Biochemist: How does a small protein cover a surface that mixes greasy side chains with acids and bases? Our target is a JAB domain-containing protein from Streptomyces, and we start with a 64-residue minibinder.

Target: MTPQPVTAVLLTAQAARVITTELRTADHTIETGGILLGHHIRDTVTVRHAGTPGPAAVRTPTYFLRDLAHAQALADEAFTTDASVWIGEWHTHPTGPPAPSARDTATYRRLLGDAELGFHSIVALILAYRGGRWTESAWTCHGQCVTPVELTNSLVDKPL

Starting binder: MNKLLFLQLVLFIVSQLLDELGVSEKTFEEFKEFTKKFLKTGENEDEFYKEFKSLIKKLIEEKK

Predicted complex (target, then binder):
Amino acid sequence: MTPQPVTAVLLTAQAARVITTELRTADHTIETGGILLGHHIRDTVTVRHAGTPGPAAVRTPTYFLRDLAHAQALADEAFTTDASVWIGEWHTHPTGPPAPSARDTATYRRLLGDAELGFHSIVALILAYRGGRWTESAWTCHGQCVTPVELTNSLVDKPL
Amino acid sequence: MNKLLFLQLVLFIVSQLLDELGVSEKTFEEFKEFTKKFLKTGENEDEFYKEFKSLIKKLIEEKK
Repeated sequence: MTPQPVTAVLLTAQAARVITTELRTADHTIETGGILLGHHIRDTVTVRHAGTPGPAAVRTPTYFLRDLAHAQALADEAFTTDASVWIGEWHTHPTGPPAPSARDTATYRRLLGDAELGFHSIVALILAYRGGRWTESAWTCHGQCVTPVELTNSLVDKPL
Repeated sequence: MNKLLFLQLVLFIVSQLLDELGVSEKTFEEFKEFTKKFLKTGENEDEFYKEFKSLIKKLIEEKK
């Protein structure tokens, strides 16, 4: 069955808790983030697991190098647990808007444009720090389009 | 090891880093071929990570 275009992203309580914990503990002036794992069924992507940068990550004002081994282990564990697959990523914008930057968009398009990688779409969850608060937005990238999508959080967890 | 997943993760990490540093599609393809070479056998994982880190470090140093 071919997945439909994504119109909604559902963030489970478990995934939301990982993200909000990272946001509370990380230096908000430096980018942080992780991979997102879950399911794309019909027009909805459910984010069941979220990662963090990982213990070997390097976070600086000018670049963010994620911990590859950490991401691999999380993705393998998520698949074993509930057949979750890699559906996208989240990261923060310490000073930018709650939307993918031109550089973010270039990354997603490069990945989608490579037939060997097999992506149909990529979900991006962007957290912008503005005025002492985090503002979140969800996006889907498919083909050459980067489009905002509805984000539904778990009712048992609160966004920042 | 899920080979497709591993290739996806490597190229995501490299691509995001490359876009932050302003580097080329040529570099993306080089990391892809480097990773595919490792994935053919899945052997010598420690050497892969050692070389991966070395290549990333060189790239970062060149763009400072």

Structural biologist: It has to match shape and charge together. All the structures and binding outcomes here are computed rather than measured. We compare each design with the best so far, the reference, beginning with the starting binder.

Biochemist: True or false: L9M, in the binder's first helix, strengthens binding.

Structural biologist: False; predicted binding gets far weaker. L9 rests against the target's I35, A71, Q72 and W86. Methionine keeps those neighbours and reaches A75, but the pose shifts, and binder residues L4, L5 and F6 each lose a contact while others form. The longer chain may not fit without displacing the helix.

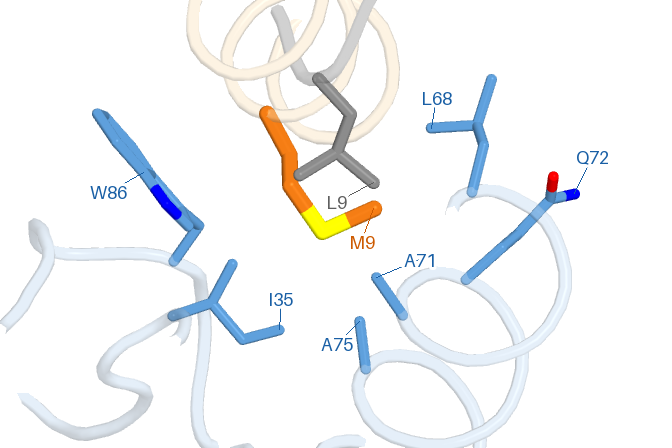
L9M beside target I35, A71, Q72, A75 and W86, with the old side chain gray, the new one orange and target residues blue. In every panel, a dashed line is a polar contact in that particular model; some don't hold up in repeat predictions, and the text doesn't count them.

Biochemist: If you tried F12T in the same helix, what would you anticipate?

Structural biologist: A decline in predicted binding. The ring spans the target's R66, W86, E89, T107 and L111, whereas threonine reaches only W86 and L111. A small, partly polar side chain probably buries too little hydrophobic surface here.

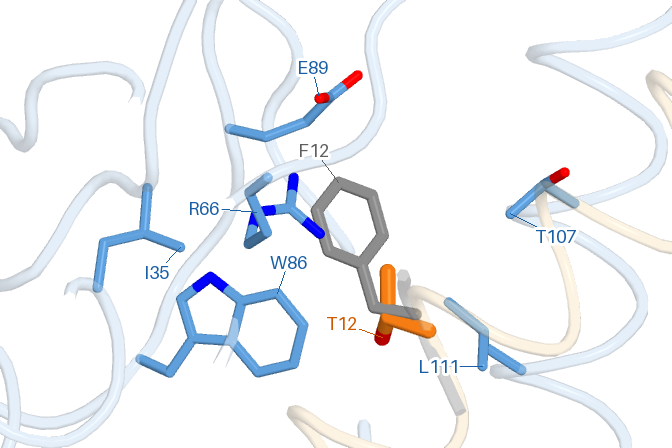
F12T among target I35, R66, W86, E89, T107 and L111.

Biochemist: Relative to the reference, would Y49L in the third helix raise or lower binding?

Structural biologist: Neither; binding is expected to stay about level. Tyrosine touches target L68 and A69 and hydrogen-bonds to Q72. Leucine keeps only L68, which suggests that the other interactions are dispensable.

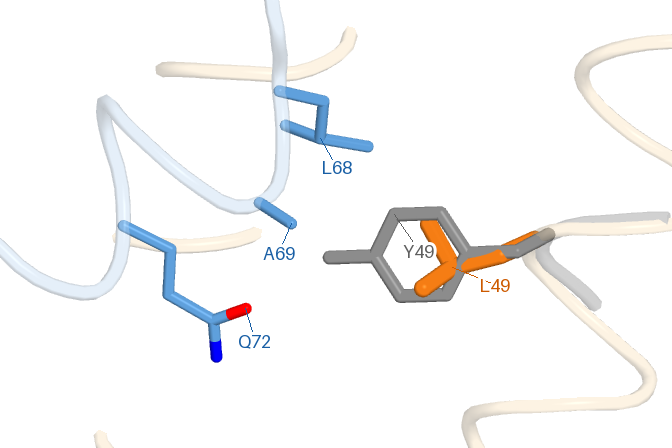
Y49L with target L68, A69 and Q72.

Biochemist: Back in the first helix, is Q8E predicted to give the better binder?

Structural biologist: No, it is predicted to be comparable. Both side chains lie against target W86, L117 and F119, and a hydrogen bond to the target backbone moves from L117 to G118. Their similar shapes may explain the tolerance.

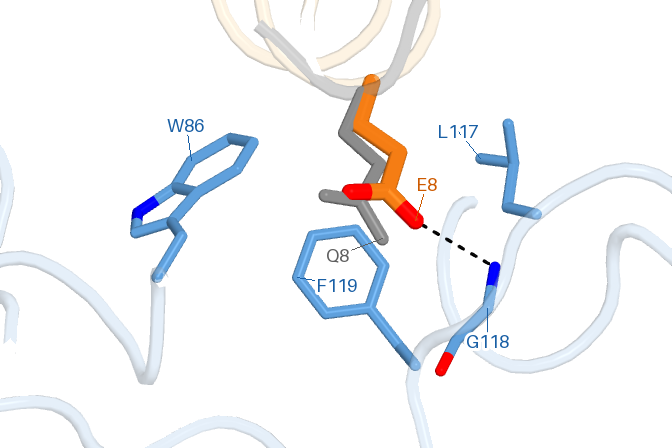
Q8E near target W86, L117, G118 and F119.

Biochemist: Judge F6E, earlier in that helix: does binding drop?

Structural biologist: Yes, predicted binding drops sharply. Phenylalanine's packing against target L68 and Q72 disappears, and glutamate puts a negative charge near target D76. The binder's Q8 also loses packing. Both repulsion and lost contact could contribute.

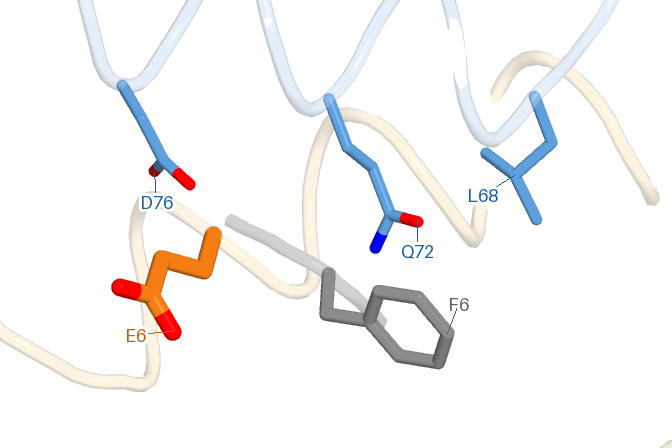
F6E beside target L68, Q72 and D76.

Biochemist: Is binding preserved with F12I?

Structural biologist: Yes, essentially preserved in the prediction. Isoleucine gives up target R66, E89 and T107, keeps W86 and L111, and adds F119. Considering threonine's result, I infer that this position needs hydrophobic bulk, though not necessarily a ring. The starting binder remains the reference.

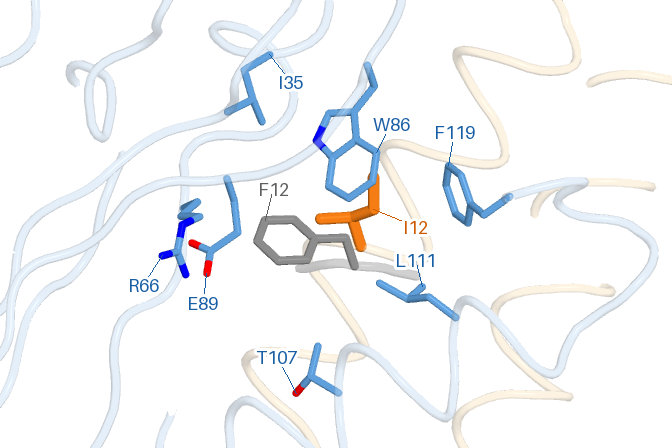
F12I among target R66, W86, E89, T107, L111 and F119.

Biochemist: True or false: E20Q, late in the first helix, strengthens binding.

Structural biologist: True, predicted binding improves. E20 sits close to another acid, the target's E31. Glutamine removes that charge while still leaning on target Y63 and hydrogen-bonding to the backbone of F64. Relief of repulsion is the likely reason, and this design becomes the reference.

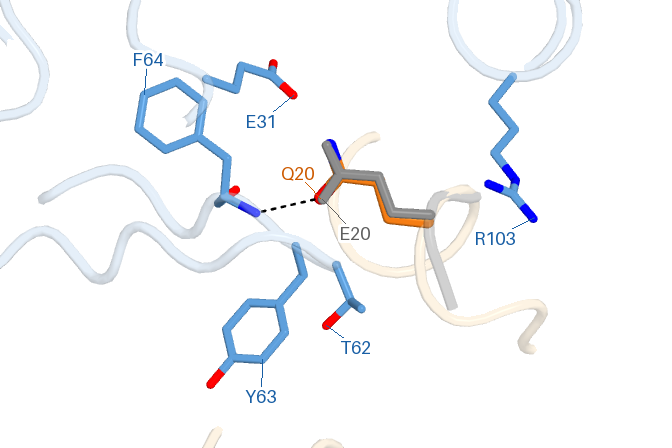
E20Q with target E31, T62, Y63, F64 and R103.

Biochemist: What would you anticipate from adding E45Q in the third helix?

Structural biologist: Essentially no change in computed binding. Glutamate only grazes target Q72, while glutamine hydrogen-bonds to it. Such a bond may gain little because it replaces bonds to water. We keep E45.

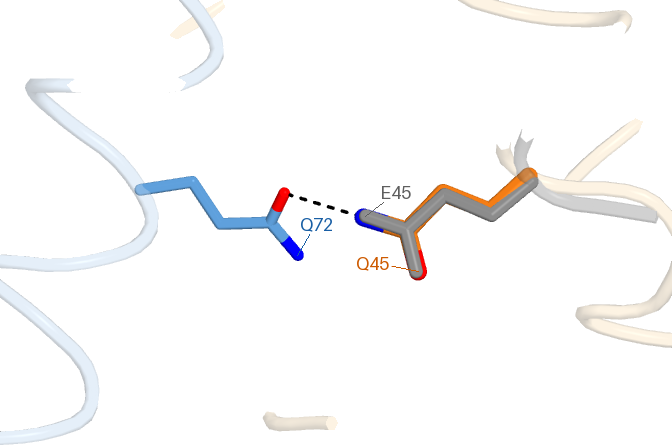
E45Q next to target Q72.

Biochemist: Would K32Y, in the second helix, be expected to raise or lower binding?

Structural biologist: Lower it, and the predicted loss is large. Lysine forms salt bridges with target D114 and E116. Tyrosine touches and hydrogen-bonds to D114 but carries no charge. The binder's K36 and K40 gain bridges to these acids, apparently without compensating, so the placement of the positive charge seems to matter.

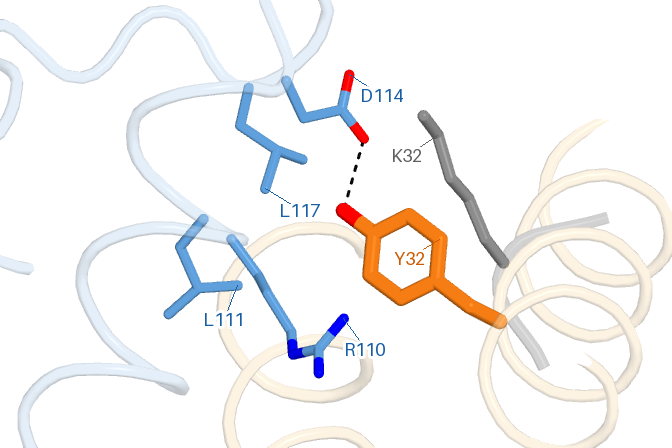
K32Y near target R110, L111, D114 and L117, with the old binder laid onto the new pose.

Biochemist: Is the design with V10M, in the first helix, the better binder?

Structural biologist: No, it is predicted to be far worse. Both residues contact target L68, so that contact doesn't explain it. Hydrogen bonds rearrange farther along, with binder Q16 trading target R66 for T107. Perhaps the longer side chain disturbs how the helix sits.

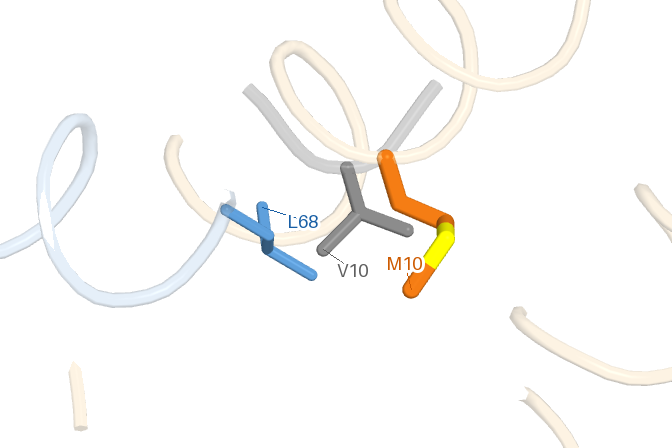
V10M against target L68.

Biochemist: Judge the L9V swap: does binding drop?

Structural biologist: No, predicted binding climbs. Valine gives up target I35 but retains A71, Q72 and W86. The binder's N2 and L5 now reach target F79, and L5 also meets V85, although binder F6 and Y49 each lose an interaction. Given methionine's result, a compact residue may let this end of the helix settle better. The reference now carries L9V/E20Q.

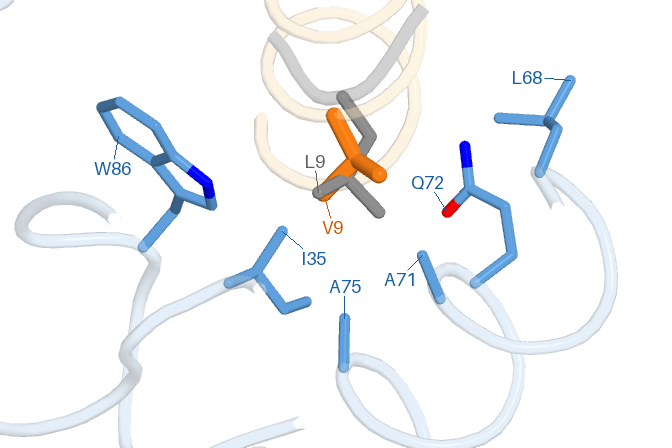
L9V among target I35, L68, A71, Q72, A75 and W86.

Biochemist: Is binding preserved when F6L is added?

Structural biologist: No, it is predicted to be greatly reduced. In this reference, F6 lies against target Q72 and makes a backbone hydrogen bond to it. Leucine keeps the packing but loses the bond, and binder V9 loses its contact with Q72. Since glutamate also fares badly, the ring's shape may matter beyond simple hydrophobicity.

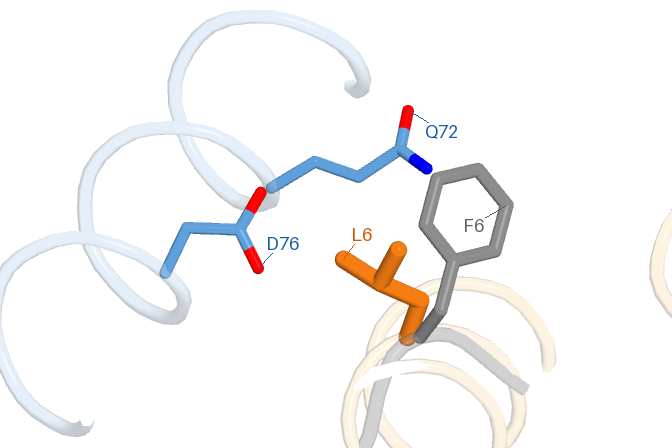
F6L beside target Q72 and D76.

Biochemist: True or false: E25D, in the second helix, strengthens binding.

Structural biologist: False; modelled binding is essentially unchanged. Here E25 just brushes target R110, whereas aspartate forms a salt bridge with it. That arginine already pairs with the binder's D19, so another acid may add little.

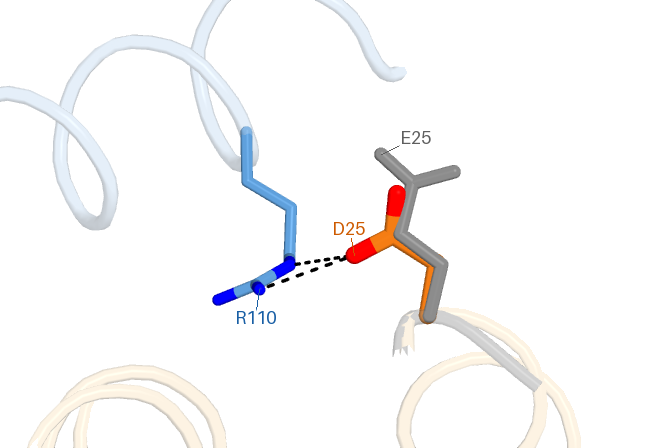
E25D next to target R110.

Biochemist: If you tried Q16S in the first helix, what would you expect?

Structural biologist: Much the same predicted binding. Serine hydrogen-bonds to target R66 as glutamine does, so the shorter polar side chain seems sufficient.

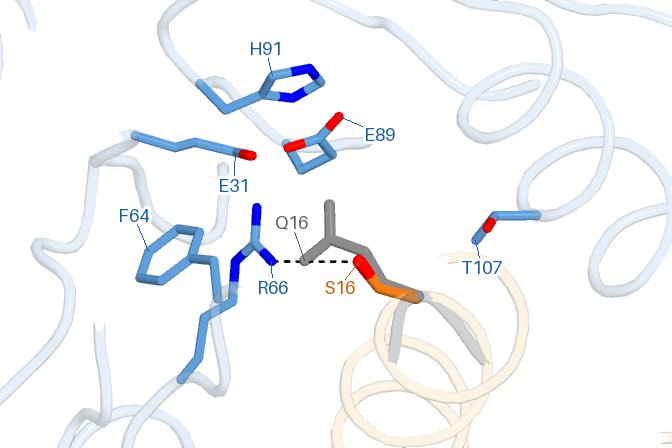
Q16S with target E31, F64, R66, E89, H91 and T107.

Biochemist: Against the reference, would Y49F raise or lower binding?

Structural biologist: Neither, according to the prediction. Y49 already lacks its hydrogen bond to target Q72 in this reference. Phenylalanine keeps the contacts with L68 and A69 and also touches Q72. As with leucine, the hydroxyl appears unnecessary.

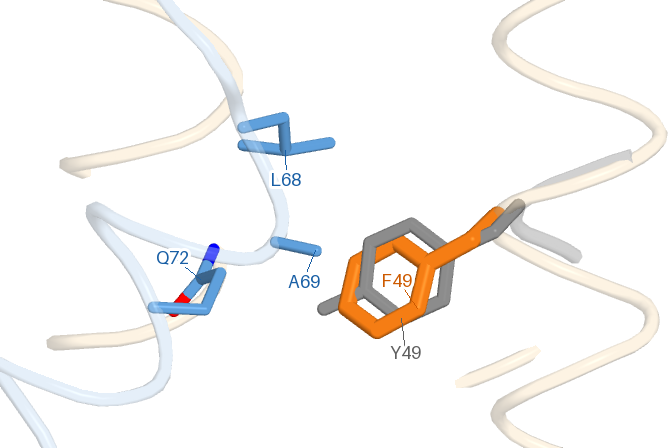
Y49F beside target L68, A69 and Q72.

Biochemist: Is V10T predicted to make a better binder?

Structural biologist: No, it is predicted to be comparable. Threonine retains the contact with target L68 and adds a hydrogen bond to Q72. Unlike methionine, it shares valine's short, branched shape, suggesting that size counts for more than polarity here.

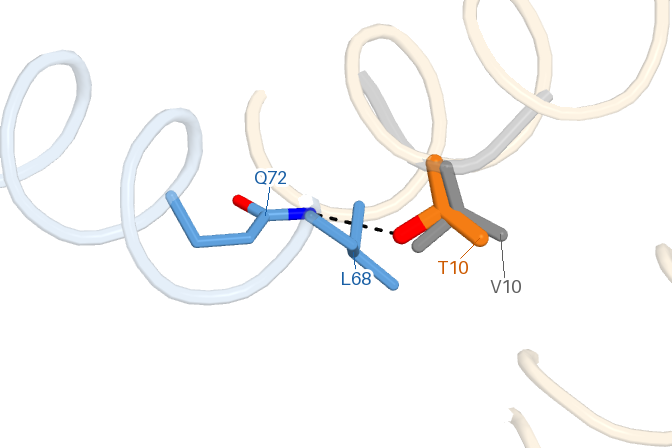
V10T with target L68 and Q72.

Biochemist: Judge S15A, in the first helix: does binding drop?

Structural biologist: No, computed binding holds steady. Serine's hydrogen bond to target R110 gives way to alanine's nonpolar contact with L111, plausibly an even trade. The swap is not carried forward.

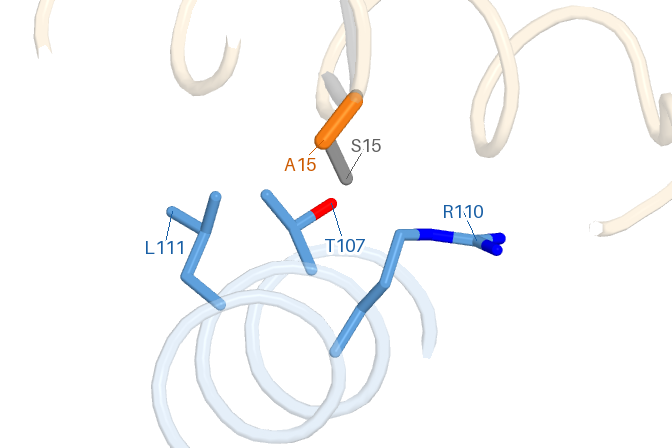
S15A near target T107, R110 and L111.

Biochemist: Which design comes out best overall?

Structural biologist: L9V/E20Q, which is predicted to bind far better than the start and has a confidently modelled interface.

Its sequence is: MNKLLFLQVVLFIVSQLLDQLGVSEKTFEEFKEFTKKFLKTGENEDEFYKEFKSLIKKLIEEKK

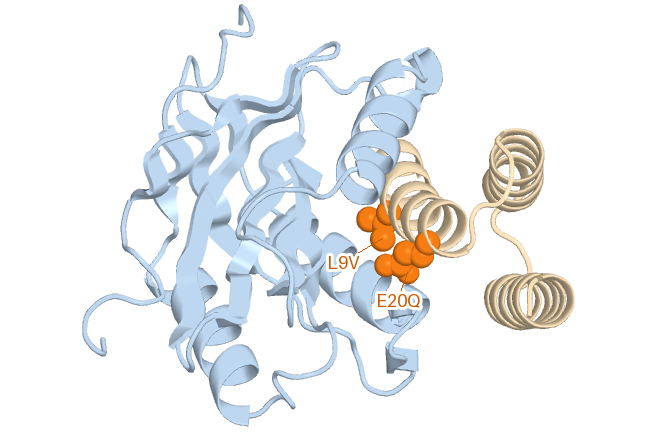
The whole final complex, with the target pale blue, the binder pale orange and the L9V/E20Q side chains as orange spheres.

Biochemist: So what does this target want from a binder?

Structural biologist: The predictions favor a first helix with a carefully sized hydrophobic face. That means phenylalanine at binder position 6 against target Q72, compact valine at 9 beside target A71 and W86, and a short, branched residue at 10 on target L68. Position 12 suits a substantial hydrophobe, phenylalanine or isoleucine, against target W86 and L111.

Around that face, they favor neutral glutamine at binder position 20, near target E31, and lysine at 32, facing target D114 and E116. Binder positions 8, 15, 16, 25, 45 and 49 tolerate the swaps tried, and an extra hydrogen bond or salt bridge there brings no clear predicted gain.

In the binder, the predictions argue against methionine at 9 or 10, threonine at 12, an acid at 6 or 20, leucine in place of the ring at 6, and tyrosine in place of the charge at 32.